The target is a bacterial anti-sigma factor antagonist.

Target sequence: MQVDQSREDKVLIVSLTGRFDAQSAGEVESSLNSSMEKGEVNILVDMQGVEYISSAGLRVLLATAKKISAQKGKLVLCALRPYVQEVFEVAGFNTIFQITQNTESAMEAF

Starting minibinder sequence: SIITKKQGKAIIKAIKKDYKKSSKALKKAGKKADLNDDQKEKFGDQMLVDKIAAGSFIKLLKKNLDNNKAYQRILKKGLLYMADYVGLLISLLQ

Backbone model:
Amino acid sequence: MQVDQSREDKVLIVSLTGRFDAQSAGEVESSLNSSMEKGEVNILVDMQGVEYISSAGLRVLLATAKKISAQKGKLVLCALRPYVQEVFEVAGFNTIFQITQNTESAMEAF
Amino acid sequence: SIITKKQGKAIIKAIKKDYKKSSKALKKAGKKADLNDDQKEKFGDQMLVDKIAAGSFIKLLKKNLDNNKAYQRILKKGLLYMADYVGLLISLLQ
């Protein structure tokens, strides 16, 4: 799992590449928690590079959404690959998160 | 291969039973593990994710009992998703 960060305006863009599973969940969660501790309240998770997500990965996203909501911030996901989008639909998470097609569309939600 | 409506209902019942058994076992293991506050929160969030996913999975299977192609696609994805219970414990400890 590769985790890259960049910033555009007031939004922290977290780009994930690889498998978002139990093996990588801790690394991703630690990166997101560190950013929120430093005051980031507007986070975009770019999932263009995510080929697979497990329930452990969904837990990290849910926990992040809860923490950001508690700080009156916003979490947006974008660029879900077809396989990952199917997992979200089957698991019922496609209606829980704000999900856009790409980074450009996601920026409009902030 | 075609799954009859009767077979589809039996599969749903088996999935519900297996989820209840696995969820109960995992809850017991979590109580015995002497988790700190952070680990307890992660454990609770994971149990919630799994509960939401299991409910959605079962609901979609029931909705598609008369659509064999959709039923089998949902079943395959849901079973692959739910097979990662070992990953739950690894995630909680990291």
């Amino acid at each position: 799992m590769q985790v890259d960060q960049s910033r555009e305006d007031k939004v922290l863009i977290v780009s994930l590449t690889g498998r978002f599973d139990a093996q990588s969940a801790g690394e991703v969660e630690s990166s997101l928690n560190s950013s929120m501790e430093k005051g980031e309240v507007n986070i975009l998770v770019d999932m263009q590079g995510v080929e697979y997500i497990s329930s452990a990965g969904l837990r990290v996203l849910l926990a992040t959404a809860k923490k950001i909501s508690a700080q009156k911030g916003k979490l947006v996901l974008c660029a879900l690959r077809p396989y990952v989008q199917e997992v979200f639909e089957v698991a019922g998470f496609n209606t829980i998160f704000q999900i856009t097609q790409n980074t450009e569309s996601a920026m409009e939600a902030f | 291969s075609i799954i009859t409506k009767k077979q589809g209902k039996a599969i749903i019942k088996a999935i519900k039973k297996d989820y209840k058994k696995s969820s109960k076992a995992l809850k017991k293991a979590g109580k015995k593990a002497d988790l700190n506050d952070d680990q307890k929160e992660k454990f609770g969030d994971q149990m919630l994710v799994d509960k939401i996913a299991a409910g959605s999975f079962i609901k979609l299977l029931k909705k598609n009992l008369d659509n064999n192609k959709a039923y089998q696609r949902i079943l395959k994805k849901g079973l692959l998703y739910m097979a990662d219970y070992v990953g739950l414990l690894i995630s909680l400890l990291q």

All structures and outcomes described here were predicted by a model, and none was measured in an experiment.

The first design changed the binder's Gly87 to Phe, in helix 3, where the glycine only grazed the target's Ala22. The change was predicted to be harmless, but it offered no advantage and was not kept. The new ring found no lasting partner. Elsewhere, binder Leu88 gained contact with target Ser55, while the losses included the salt bridge from binder Lys42 to target Glu29.

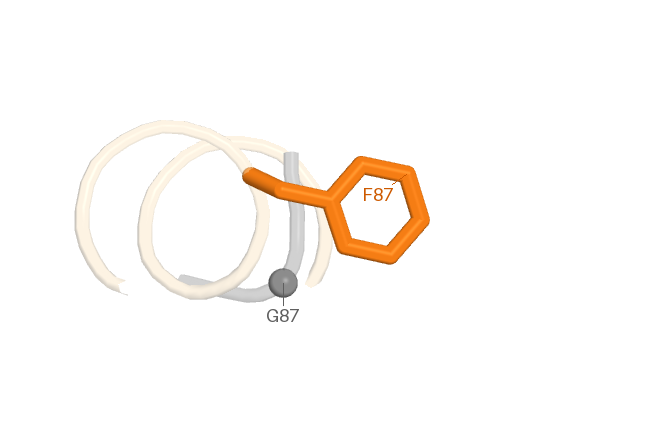
Gly87 to Phe, with the old binder overlaid on the new pose, the old residue gray and the new one orange; target residues, blue in close-ups, are too distant to appear here. The close-ups each come from a single predicted structure, whose polar contacts are dashed; the description keeps to bonds found in a majority of the models.

In helix 2, the binder's Ala53 rested against the target's Ala91. Changing Ala53 to Arg gave a design predicted to bind far more weakly than the start. No reliable bound arrangement emerged, so the reason has to be inferred: two alanines in contact leave little room, and a long, charged side chain probably could not fit against this nonpolar patch.

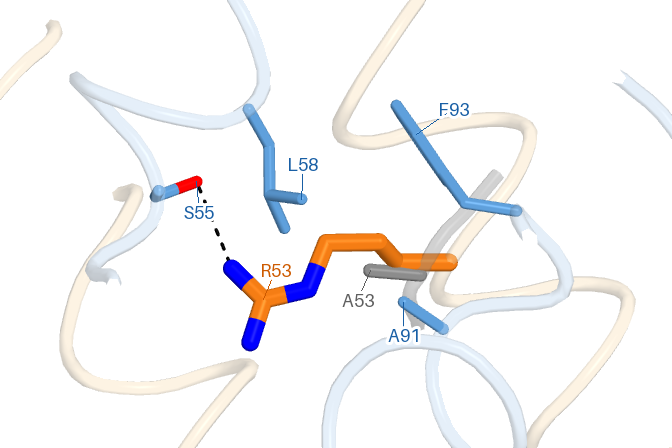
Ala53 to Arg, with target residues Ser55, Leu58, Ala91 and Phe93.

Next came Asp84 to Leu in helix 3, replacing a binder residue that just brushed the target's Ala22. This was predicted to be harmful. The leucine made only a glancing contact with target Tyr52, and binder Phe57 came away from target Val90. A likely explanation is that a water-friendly side chain had been exchanged for a greasy one with little surface to cover.

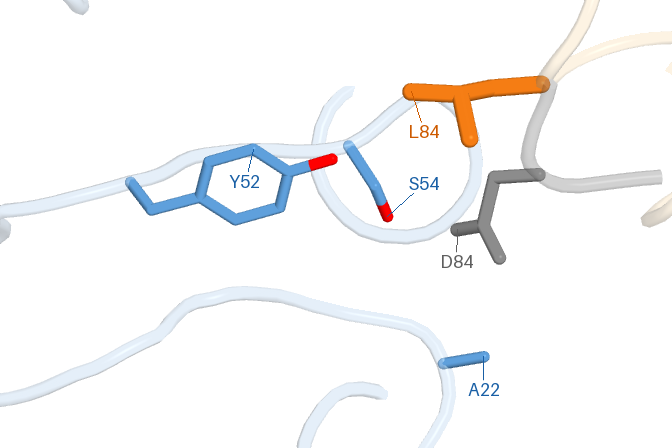
Asp84 to Leu, with target residues Ala22, Tyr52 and Ser54.

Another design changed the same lightly engaged binder residue, Asp84, to Ile. It was predicted to bind more weakly than the start. Like leucine, isoleucine hardly reached the target's Tyr52. Two differently branched hydrophobic residues had now fared alike, suggesting that the loss of polarity or charge mattered more than shape.

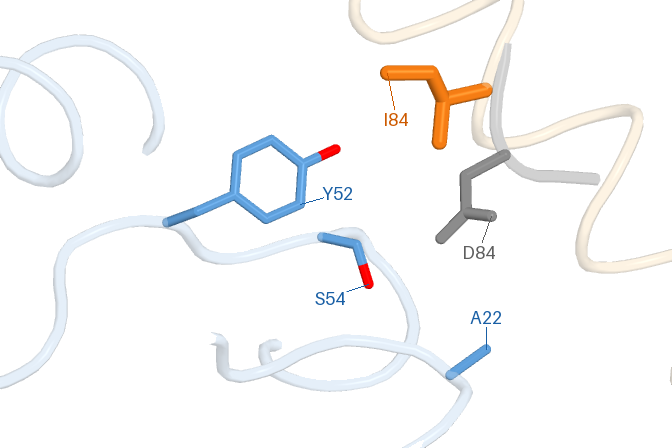
Asp84 to Ile, shown beside the target's Ala22, Tyr52 and Ser54.

The binder's Leu60, in helix 2, lay against the target's Val90. With Leu60 changed to Tyr, predicted binding was weaker. The tyrosine held no steady contact, and binder Tyr81 lost target Val87. New contacts, including a salt bridge from binder Arg73 to target Glu89, did not compensate. Leucine probably fitted the small valine surface better than a broad, rigid ring could.

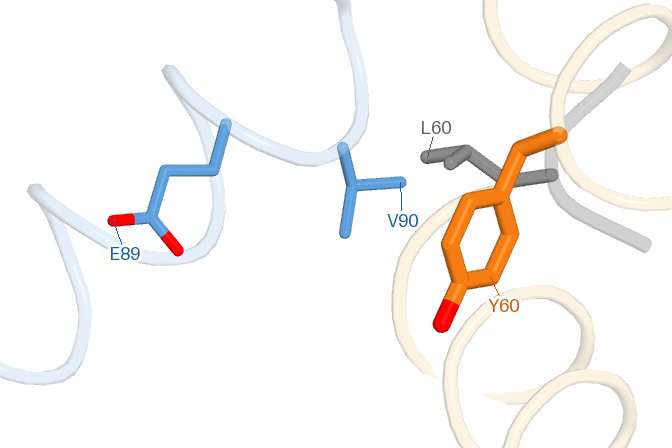
Leu60 to Tyr, with target residues Glu89 and Val90.

Ser91 to Ala removed a hydroxyl from the binder's helix 3, where the serine skimmed the target's Ala22, Ala25, Ala56 and Arg59. The design was predicted to bind about as tightly as the start, which remained the best design so far. Alanine had no persistent target contact, and a few contacts along helix 2 lapsed. The serine's light touches apparently contributed little.

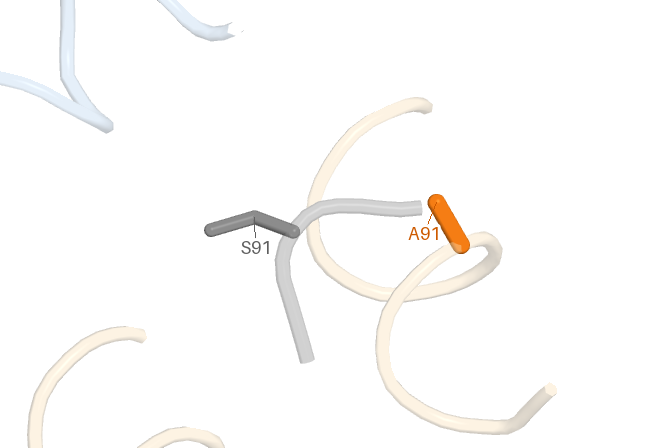
Ser91 to Ala, with the old binder overlaid on the new pose and no target residue near enough to draw.

In helix 2, binder Asp45 formed a salt bridge with target Lys66 and leaned on target Arg59. Changing Asp45 to Ile was predicted to be very harmful, and the binder could no longer be placed on the target with confidence. Isoleucine cannot pair with a positive charge, so the change probably removed an important attraction to this basic part of the target.

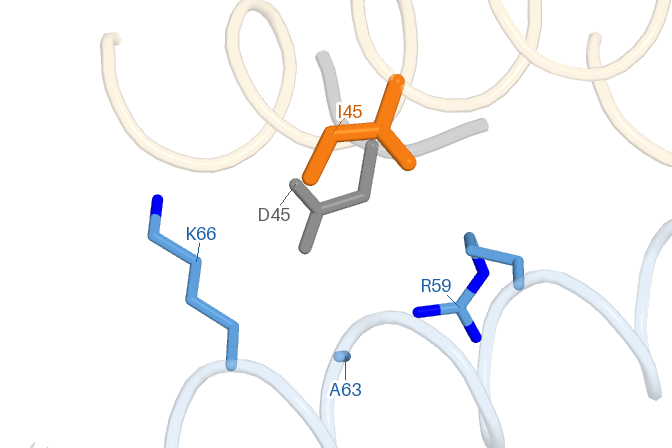
Asp45 to Ile, with the target's Arg59, Ala63 and Lys66.

The following design changed Ile90 to Tyr, at a position in the binder's helix 3 that had no regular contact with the target. Predicted binding was essentially unchanged, and isoleucine stayed. Tyrosine did not engage the target either, and the helix 2 contacts that had lapsed with Ser91 to Ala lapsed again. Extra bulk seemed to offer nothing without a surface to meet.

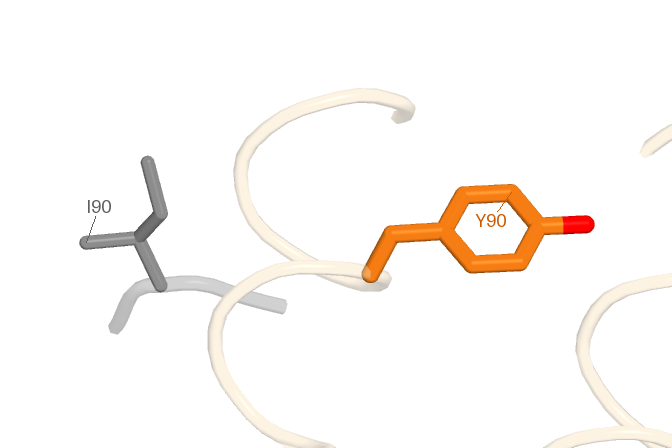
Ile90 to Tyr, with the old binder superimposed on the new pose and no target residue in drawing range.

Binder Gln46, in helix 2, hydrogen-bonded to the side chain and backbone of target Ser55, and both bonded to and lay along target Arg59. The design changing Gln46 to Asp was predicted to bind far more weakly and gave no dependable complex. An acid near an arginine can look attractive, but aspartate is shorter than glutamine and lacks its hydrogen-bond donor, so it probably could not sustain the same network.

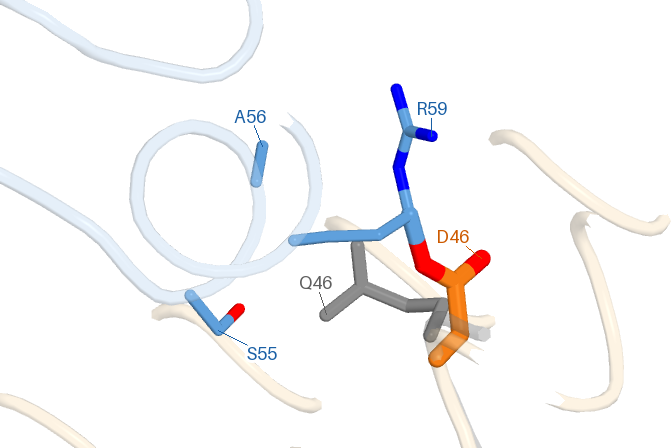
Gln46 to Asp, with target residues Ser55, Ala56 and Arg59.

Further along helix 2, Phe57 to Asp replaced a binder ring that sat against the target's Val90. This change was predicted to be severely harmful, leaving no trustworthy pose to inspect. A carboxylate is costly to strip of water beside a nonpolar residue, and removing the ring may also have disturbed the binder's own packing.

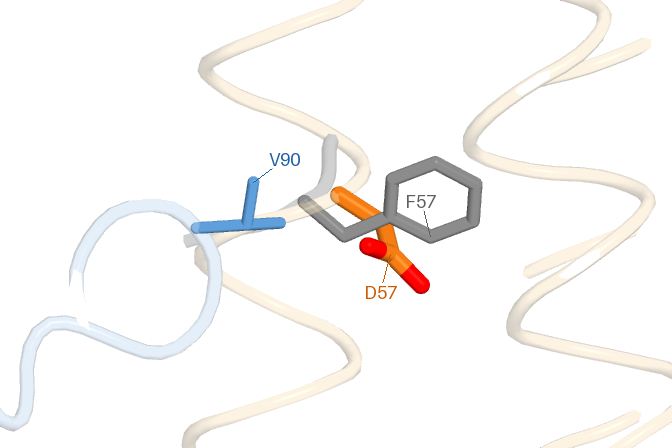
Phe57 to Asp, with the target's Val90.

The binder's Gly87, with its faint touch on target Ala22, was then changed to Met. The prediction was that this would be harmless, though no improvement, and the starting sequence was retained. Methionine made no stable target contact, and binder Lys42 lost its salt bridge to target Glu29. Neither a flexible chain nor a ring had found a use here, suggesting that the position lay outside the working interface.

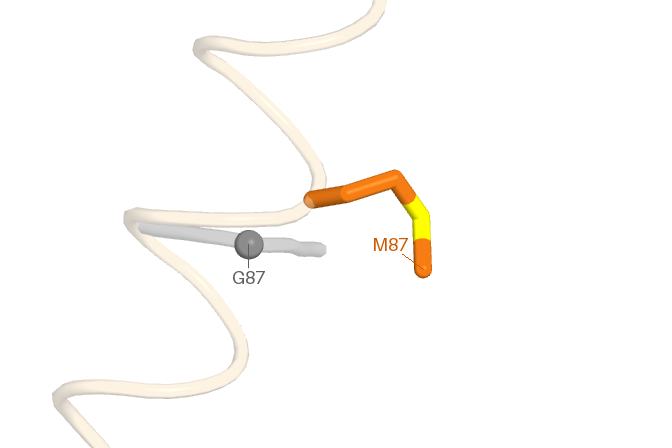
Gly87 to Met, with the old binder laid over the new pose and no target residue close enough to show.

Also in helix 3, binder Tyr85 had no consistent contact with the target. Changing Tyr85 to Ile was predicted to be helpful, and this became the best design so far. Isoleucine settled against target Ser55, binder Asp84 gained a hydrogen bond to that serine, and binder Ser56 gained one to the backbone of target Glu89. In exchange, binder Lys42 lost its salt bridge and binder Val49 lost target Ser55 and Leu62. The smaller side chain may have let helix 3 sit closer to the target.

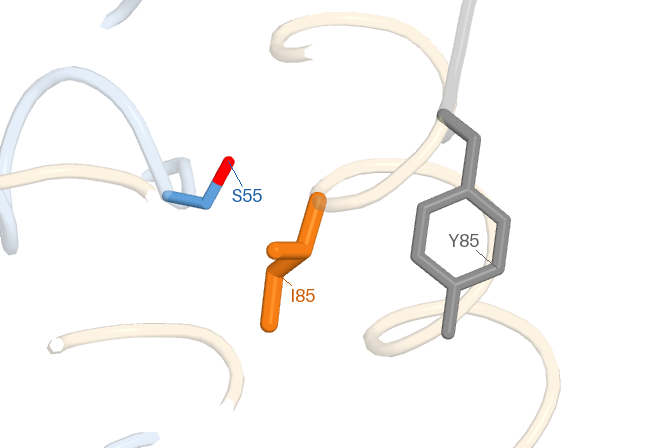
Tyr85 to Ile, with the old binder overlaid on the new pose and the target's Ser55 drawn.

With Ile85 in place, the next design changed Leu88 to Thr, one turn along the binder's helix 3, where leucine touched the target's Ala56. It was predicted to bind more tightly and was carried forward. Threonine traded that packing for a hydrogen bond to target Ser55. A short side chain with a hydroxyl probably suited the neighbouring serine better than a purely hydrophobic one.

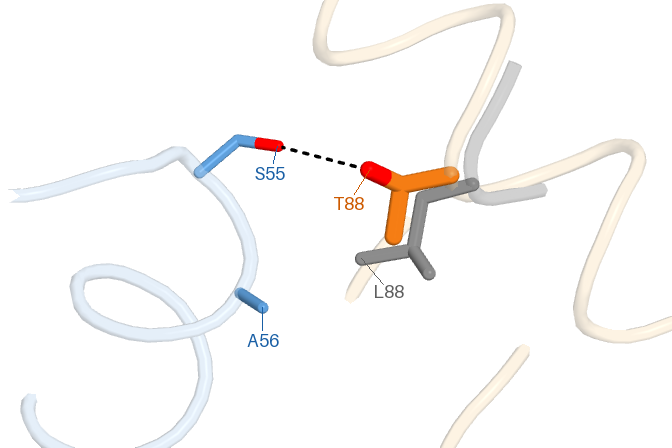
Leu88 to Thr, with target residues Ser55 and Ala56.

In the best design so far, binder Phe57 only grazed the target's Val90. Changing Phe57 to Glu gave far weaker predicted binding and no reliable bound structure. The loss of so slight a contact does not explain this. Since both acids fared badly, negative charge may be unwelcome here, or the ring may support the binder's fold; these designs could not separate the two ideas.

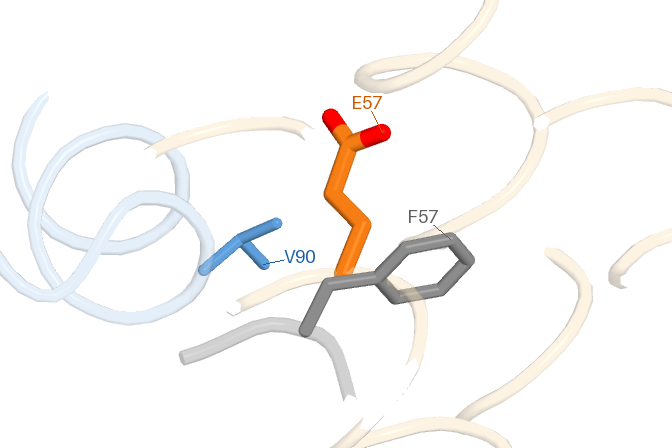
Phe57 to Glu, shown with target Val90.

Ile85 to Val trimmed a carbon from the binder side chain that now rested on target Ser55. The change was predicted to be harmless but brought no gain, so isoleucine was kept. Valine preserved the serine contact, although binder Val49 lost target Leu58 and binder Tyr81 lost target Ser54. Either compact, branched residue seemed able to fill this position.

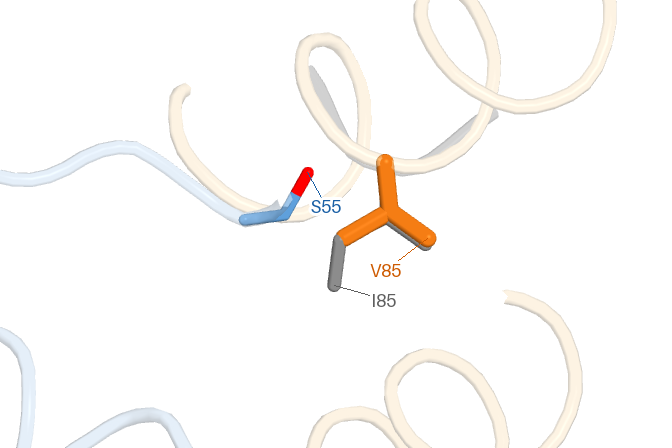
Ile85 to Val, with the target's Ser55.

Binder Tyr81, in helix 3, hydrogen-bonded to the backbone of target Ser54 and Ser55 and pressed against both, as well as the target's Leu58, Val87 and Ala91. The design changing Tyr81 to Leu was predicted to bind far more tightly and became the best design so far. Leucine nestled against target Val90 and Ala91. Binder Ile52 gained packing with target Leu62 and binder Asp84 with target Ser55, while binder Val49 lost target Phe93. The smaller, nonpolar residue may have let both helices seat better, a reminder that a residue with many contacts need not be the best fit.

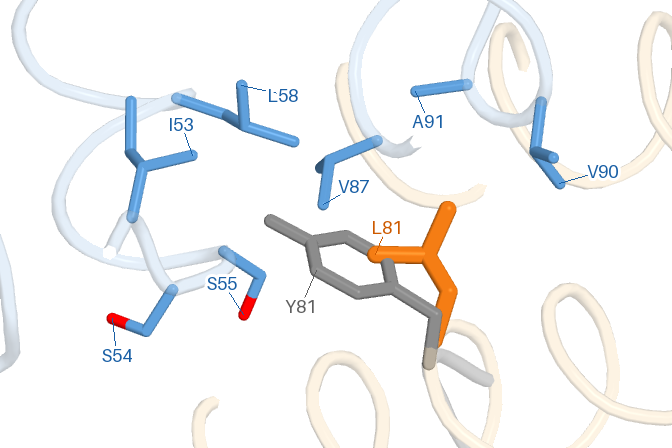
Tyr81 to Leu, with target residues Ile53, Ser54, Ser55, Leu58, Val87, Val90 and Ala91.

On that background, Lys42 to Gln altered a residue in the binder's helix 2 that lay against target Arg59. Binding was predicted to stay about the same, and the change was not adopted. Glutamine made the same contact. With the salt bridge to target Glu29 already gone, the lysine's charge was probably dispensable.

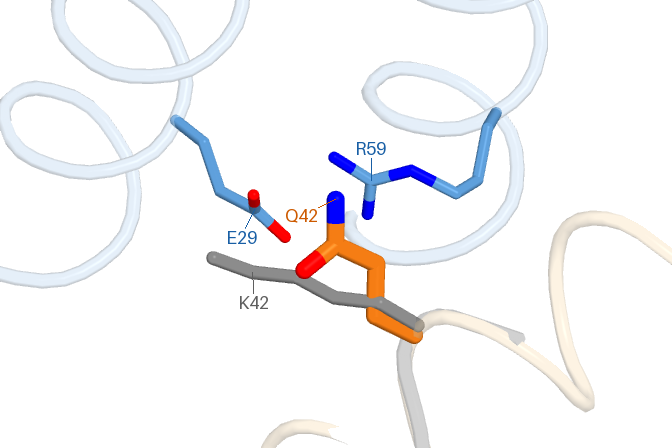
Lys42 to Gln, with the target's Glu29 and Arg59.

The binder's Ser56, in helix 2, hydrogen-bonded to the target backbone at Glu89, Val90 and Gly92. Changing Ser56 to Arg was predicted to be harmless, without enough benefit to displace serine. Arginine kept the bond to target Glu89 and lay across target Ala91 and Gly92. Binder Ile52 also reached that glycine, while binder Leu60 lost target Val90. The added packing may have roughly balanced the lost interactions.

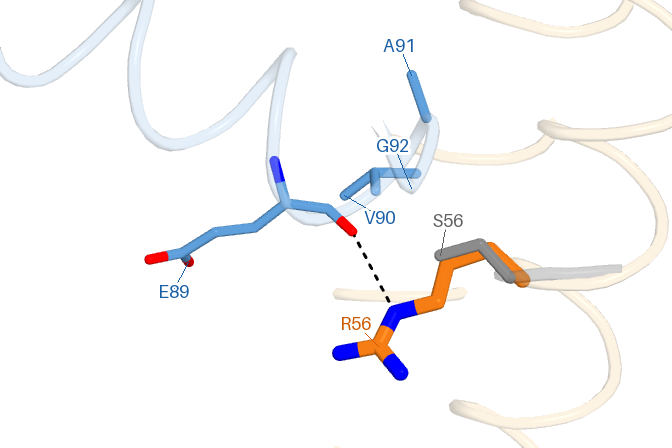
Ser56 to Arg, with target residues Glu89, Val90, Ala91 and Gly92.

The best design overall combined Tyr85 to Ile, Leu88 to Thr and Tyr81 to Leu, and was predicted to bind far more tightly than the start.

Final sequence: SIITKKQGKAIIKAIKKDYKKSSKALKKAGKKADLNDDQKEKFGDQMLVDKIAAGSFIKLLKKNLDNNKAYQRILKKGLLLMADIVGTLISLLQ

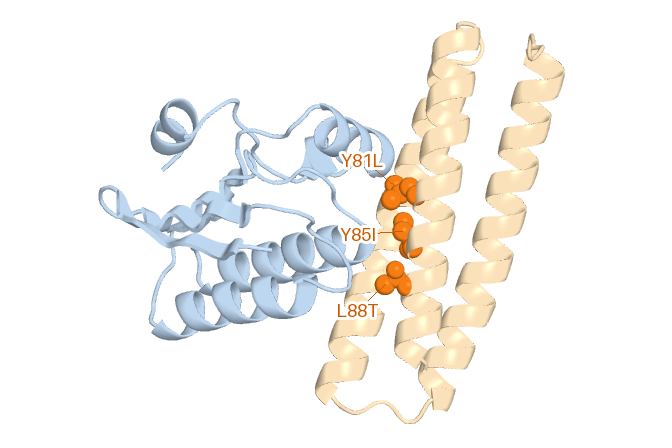
The whole final complex, with the target pale blue, the binder pale orange and the side chains that differ from the start as orange spheres.

The predictions favored a binder that covered the target's nonpolar patch of Leu58, Leu62, Val90, Ala91 and Phe93 with modestly sized aliphatic side chains. Binder Leu48, Val49, Ile52, Ala53 and Leu60 supplied these from helix 2, and Leu81 from helix 3. Around target Ser55, they favored hydrogen-bonding partners at binder Gln46, Asp84 and Thr88, with isoleucine or valine at position 85. Opposite charges completed the modelled interface, pairing binder Asp45 with target Lys66, and binder Arg73 and Lys77 with target Glu86. At binder position 56, either serine or arginine could engage the target backbone.

The changes to avoid in the binder, by these predictions, were a large charged residue at 53, an acid at 46 or 57, and a hydrophobic replacement for the aspartate at 45 or 84. Tyrosine fared worse than a smaller aliphatic residue at 60, 81 and 85, while the changes tried at 42, 87, 90 and 91 made little predicted difference.